Mutational analysis of a minibinder against a group II intron maturase-specific domain

The binder covered a largely helical face of the maturase-specific domain from a bacterial group II intron, where aromatic and aliphatic side chains lie between patches of lysine and arginine. The binder itself had 70 residues, arranged as two helices joined by an acidic loop. All structures and binding outcomes described here were computed, not measured.

Target sequence: MKKLTSRKKAGTFKEIVDRINRTTVGWINYYGIANMKTFIISIQGWLNHRLRQLIWKRWKRVRTRYTKLRQYGIEHDEAMKIANSRKGYWRISRSETLHRAITKEKLIKWGLKDLSQLYEQRYLKG

Starting binder: EREREERERERRFYPSAFASAFEAILKLIAIFAEYDDDDDDVVKILAEAAALFRAAKDDVDAVRRERRRQ

Predicted structure:
Amino acid sequence: MKKLTSRKKAGTFKEIVDRINRTTVGWINYYGIANMKTFIISIQGWLNHRLRQLIWKRWKRVRTRYTKLRQYGIEHDEAMKIANSRKGYWRISRSETLHRAITKEKLIKWGLKDLSQLYEQRYLKG
Amino acid sequence: EREREERERERRFYPSAFASAFEAILKLIAIFAEYDDDDDDVVKILAEAAALFRAAKDDVDAVRRERRRQ
């Protein structure tokens, strides 16, 4: 897990996600109010995109990118096309292919807190 | 002095939810900026932050409209 998602020498994926979680969970716990659902949905999507970009940059090599896309259920032709793409990290991070490969469910399994669920538990829990 | 305290409470109650969302977004941007080595990505991240701020503002505005009816 750590090696899969580490992008920078000083920061592993786990360390980055832990910093994100402390910020978002701290905010929800302290400032959670009724009717902040639109913001929660938006920031969750934004975080998902930023983490997909980080992971994609970490893979670096075409062969690694292809292998990972195949591992995550992307068919050969699409995996080859995306892995060989010369498009910038920003465009690739928003692609439907990368979204299908690195789902919200995987990001949560890898440690990202599900902000919508946490917000509903804090605000709507009876 | 009382009026000043009331303005501070109102500012703390309603604008503090928006301000706290603003601070959270800025902290998250700073986290991603530490790991981003492309200036174009930072500019795009900041542009996306405007949408996050609009979403927070919309939610706060909806709360204010609901309270005005009551």

Each design was made from, and compared with, the best binder so far, termed the template.

1. Were the binder to take on L52S+A56Y+D59H, the predicted result would be a large loss of binding. In helix 2, L52 had packed against target S42, I43 and W46, whereas serine reached only target F39. Y56 exchanged target F39 for M36. D59 had hydrogen-bonded to the target backbone at K37, T38 and F39, but histidine merely grazed target N35. Lost packing and lost hydrogen bonds may both have contributed.

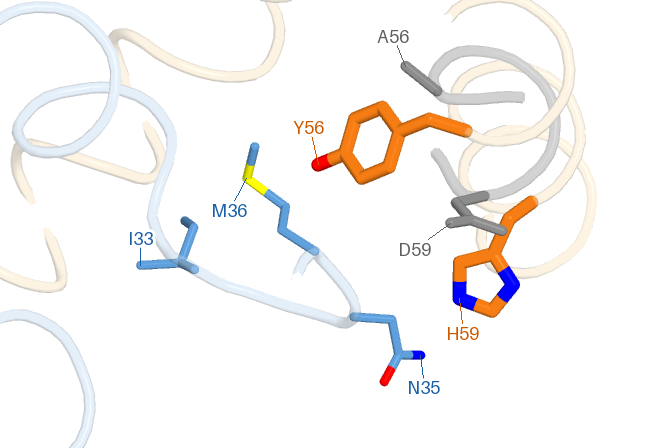
D59H and A56Y near target I33, N35 and M36, with the old binder laid onto the new pose (old side chains gray, new ones orange, target residues blue). Here and below, any dashes link polar atoms that lie close in one sampled model; a bond that most other predictions lack is treated as absent in the text.

2. Following E48D+D59E, the modelled complex showed impaired binding. The shorter D48 kept its salt bridge to target R94 but lost the one to R50 and the hydrogen bond to W46. The longer E59 only brushed the target segment from N35 to F39. Both mutations preserved charge, which suggested that reach mattered at one or both positions.

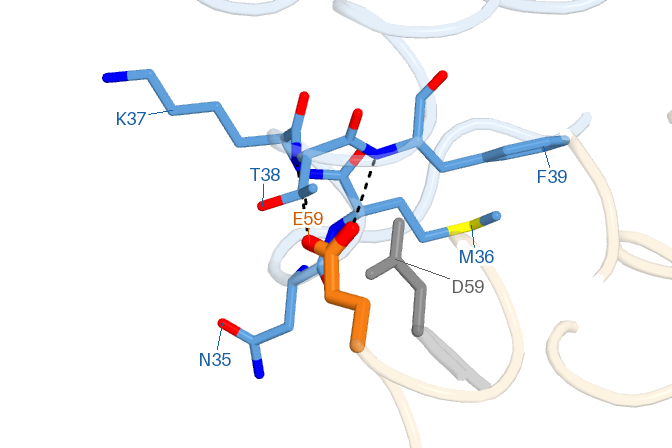
D59E beside target N35, M36, K37, T38 and F39.

3. With K27R+I31D+Y35R, the predicted interface was far poorer than the template's. The model could not place this binder reliably, so its contacts were unknown. In helix 1 of the template, K27 lay against target T23, I31 against R19 and I20, and Y35 against G11 and I16. Putting charges where the latter two met nonpolar surface was a plausible cause.

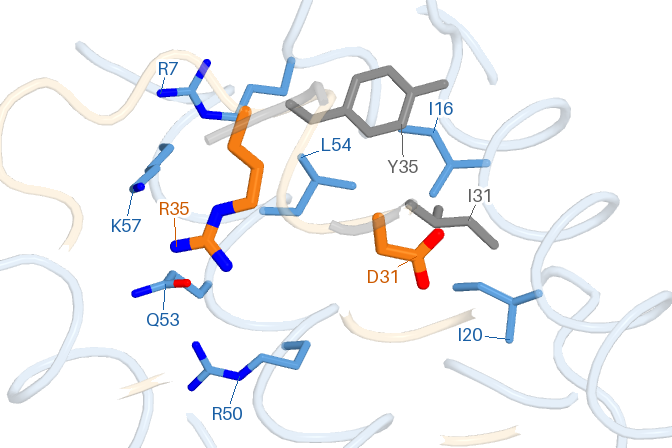
Y35R and I31D, with the variant laid onto the template's pose, among target R7, I16, I20, R50, Q53, L54 and K57.

4. For L28M+D41Q+L52M, the computed verdict was greatly weakened binding. No dependable pose emerged. L28 had sat among target I20, T23, T24, I43, W46 and L47, with L52 also touching I43 and W46, while D41 paired with target K57. Flexible methionines may have fitted less well than branched leucines, although glutamine also removed the charge needed for that salt bridge.

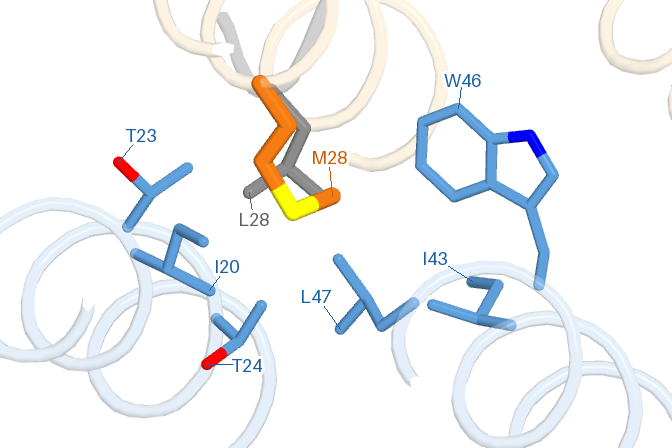
L28M among target I20, T23, T24, I43, W46 and L47.

5. Introducing K27Y+L28T+E48Q would, by prediction, bring a large loss of binding. The binder's position was again uncertain. Threonine offered less nonpolar surface to the pocket around L28, glutamine could not reproduce the salt bridges from E48 to target R50 and R94, and tyrosine put a ring where K27 had met target T23. Their effects could not be separated.

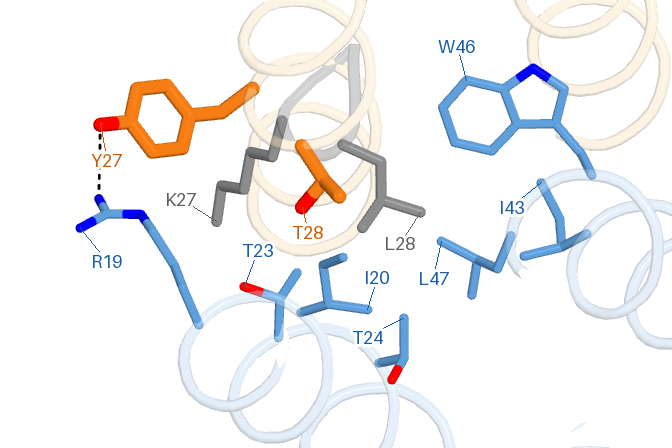
L28T and K27Y with target R19, I20, T23, T24, I43, W46 and L47.

6. After A17L+A24L, the complex showed improved predicted binding. Both helix 1 alanines had reached only target W27, and A17 scarcely so. L17 now packed against target W27, Y31, A34 and M36, and L24 against T23, T24, W27 and F39. The leucines probably filled space left open around the target's aromatic rings, though neither was tested alone. This design became the template.

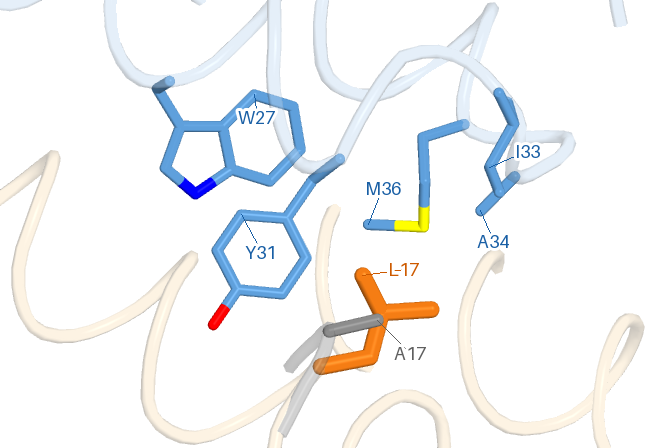
A17L beside target W27, Y31, I33, A34 and M36.

7. The interface computed for I29R+E34D+E48N was much worse than that of the template. R29 largely lost the packing of I29 against target W46, and D34 gave up the salt bridge to target R19. N48 only skimmed target S42, abandoning W46, W90 and R94. The pose shifted, bringing binder K44 near the like-charged target R94 and taking binder F13 off target Y30 and Y31, so the damage appeared to spread beyond the mutated sites.

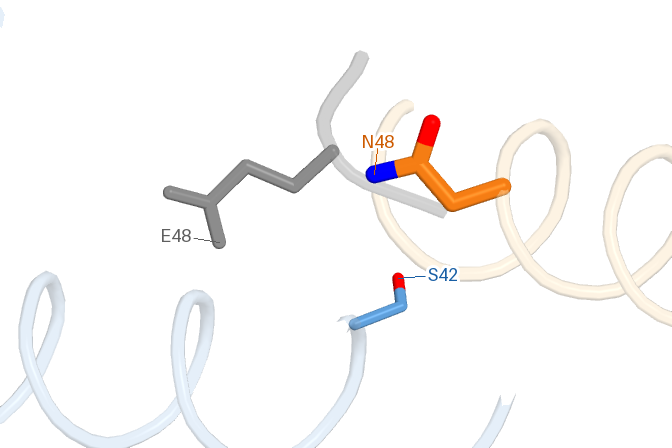
E48N near target S42, with the old binder laid onto the new pose.

8. The mutations D36N+D40E+V63I were predicted to strengthen binding. In the loop, N36 surrendered the salt bridge to target K57, but the neighbouring binder D37 took it over. Position 40 made no steady contact with either side chain, and I63 lay against target M36 where valine had met N35. Binder I45 also gained packing on target W46, and E48 a hydrogen bond to target W90. The benefit may have come from several such adjustments, and all three mutations entered the template.

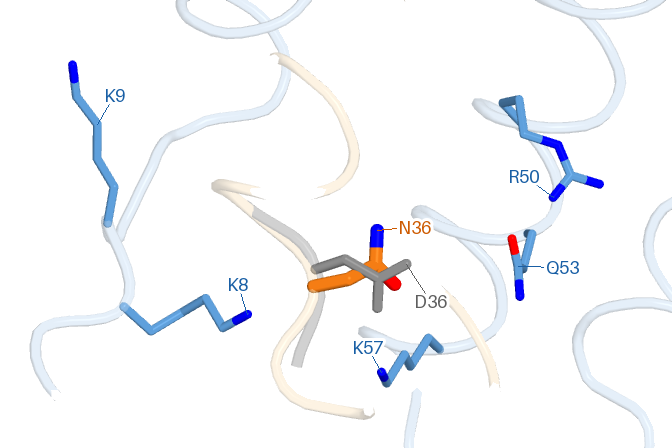
D36N near target K8, K9, R50, Q53 and K57.

9. Were the binder to carry R9K+E34R, little change in binding would be expected. Position 9 had only grazed target Y30, and lysine made no lasting contact. E34 had formed a salt bridge with target R19 and a backbone hydrogen bond with target K9, whereas R34 put like charges together. Tolerance of this reversal implied that the salt bridge contributed little.

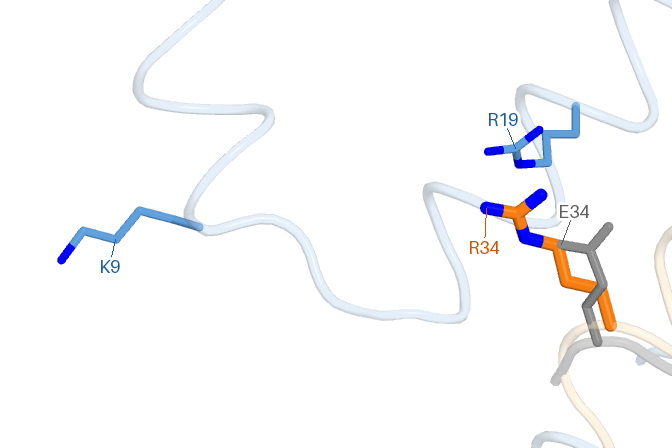
E34R beside target K9 and R19.

10. Following E34A+D37E+L52V, modelled binding was essentially unchanged. Neither A34 nor E37 held a steady contact, so their salt bridges to target R19 and K57 were lost. V52 retained target S42, I43 and W46 and added F39. A smaller branched, nonpolar residue therefore seemed adequate here, where serine had lost those original contacts.

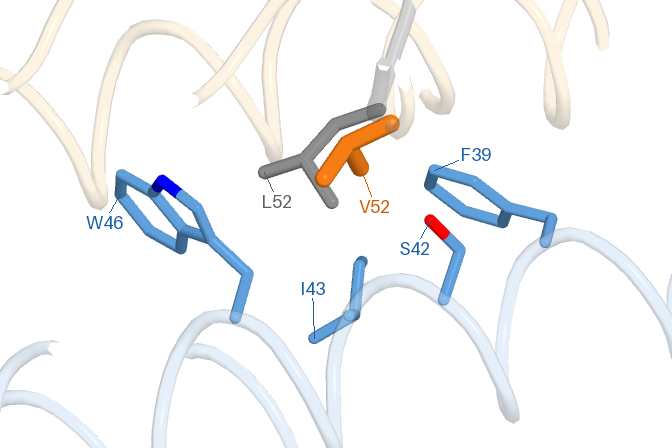
L52V against target F39, S42, I43 and W46.

11. With S20G+Y35F, the predicted interface was about equal to the template's. G20 kept a backbone hydrogen bond to target W27 but lost serine's other bond to it and the packing on target Y31. F35 stayed against target I16, without tyrosine's hydrogen bond to R19 or its contacts with K9, A10 and G11. Neither hydroxyl appeared essential.

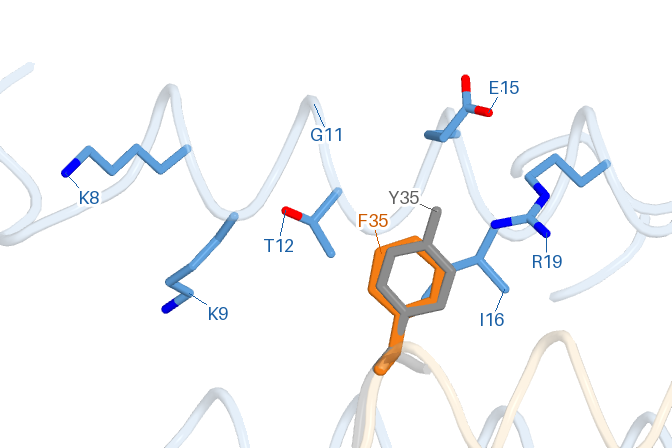
Y35F with target K8, K9, G11, T12, E15, I16 and R19.

12. For R2S+S20G+K44R, the computed verdict was no appreciable change in binding. Position 2 stayed clear of the target, and G20 again kept only its backbone bond to target W27. R44 lay against target W90 as lysine had, consistent with either long side chain being able to cover an indole ring.

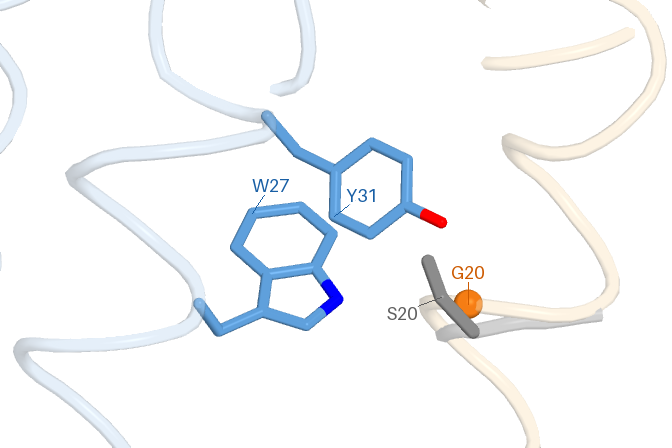
S20G beside target W27 and Y31.

13. Adopting E34I+D59R would result in a predicted loss of binding. I34 made no stable contact. R59 hydrogen-bonded to the backbone of target N35 but relinquished the bonds to target K37, T38 and F39. Since designs 9 and 10 had tolerated replacing E34, D59R was the likelier cause. Aspartate can accept hydrogen bonds from backbone amides at the start of a helix, which arginine's side chain cannot.

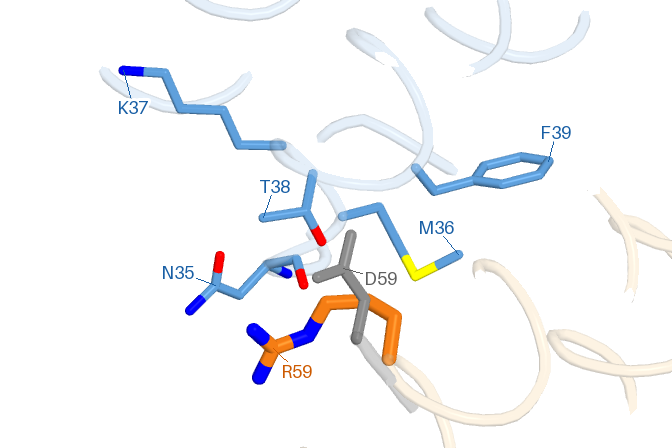
D59R beside target N35, M36, K37, T38 and F39.

14. After F32L+A47R, the complex showed much the same predicted binding. L32 kept target W46 and R50 but no longer reached I20, L47 or L51. Binder L28 picked up target I20 while losing L47, perhaps compensating in part. Neither alanine nor arginine at position 47 engaged the target steadily.

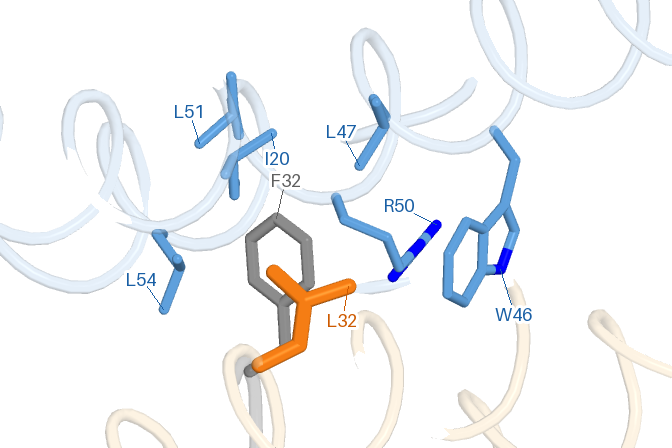
F32L among target I20, W46, L47, R50, L51 and L54.

15. The interface computed for S20G+Y35F+K44R was comparable to that of the template. G20 held its backbone bond to target W27, F35 packed against target G11 and I16 without bonding to R19, and R44 remained on target W90. These mutations, already tolerated in designs 11 and 12, showed no evident benefit in combination.

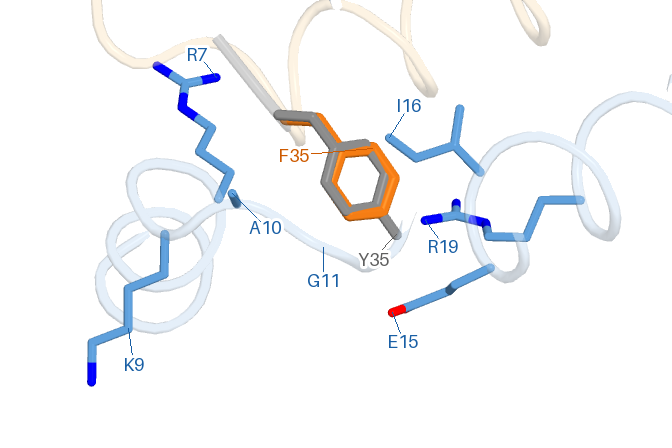
Y35F with target R7, K9, A10, G11, E15, I16 and R19.

16. The mutations F18L+A21S were predicted to leave binding about level. Position 18 had no persistent contact before or after, and S21 rested against target F39 as alanine had. Serine was presumably small enough to occupy the same space despite its polarity.

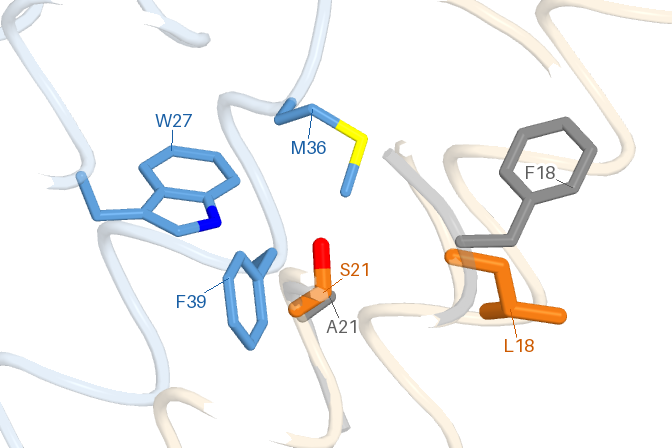
A21S and F18L near target W27, M36 and F39.

17. Were the binder to take on S16D+A55I, the model would predict no real change in binding. D16 touched target Y31 but lost serine's hydrogen bond to it. I55 extended alanine's contact with target T38 to F39 and S42, while binder D59 lost its packing and side-chain hydrogen bond with T38. The gains and losses may have cancelled.

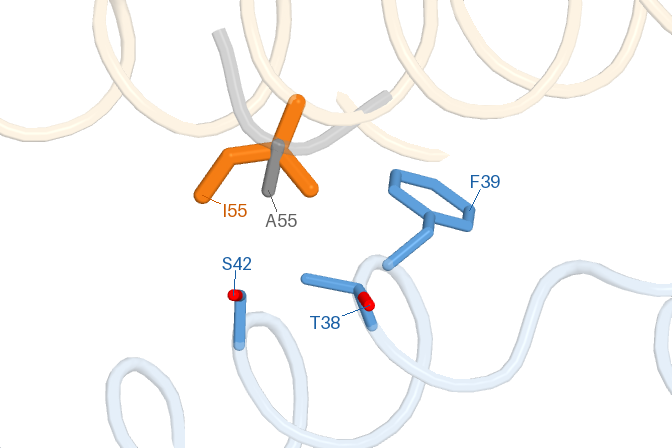
A55I against target T38, F39 and S42.

The best binder overall was design 8, carrying A17L+A24L+D36N+D40E+V63I. Its predicted binding was far better than that of the starting binder, and its interface was modelled with confidence.

Final binder: EREREERERERRFYPSLFASAFELILKLIAIFAEYNDDDEDVVKILAEAAALFRAAKDDVDAIRRERRRQ

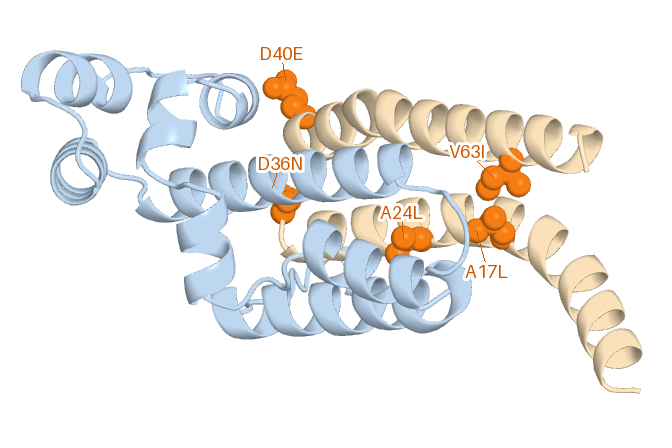
The whole final complex, with the target pale blue, the binder pale orange and side chains that differ from the start as orange spheres.

Taken together, the predictions favoured a nonpolar core with precisely placed acidic residues at its margins. Leucines at binder positions 17 and 24, introduced as a pair, covered the target surface around W27, Y31 and F39. Binder L28, I29, F32 and L52 surrounded target W46, with leucine tolerated at 32 and valine at 52. Binder I31 and an aromatic residue at 35 covered target I20 and I16. At the margins, the predictions favoured glutamate at 48, facing target R50, W90 and R94, and aspartate at 59, facing the target backbone from K37 to F39. They also favoured N36, E40 and I63 as a set.

Every design that replaced L28, E48 or D59, or put a charge at 29, 31 or 35, had poorer predicted binding. Such changes appeared best avoided, even seemingly conservative ones, although each was tested only alongside other mutations. By contrast, the salt bridges from binder positions 34 and 37 and the hydroxyls at 16, 20 and 35 appeared dispensable.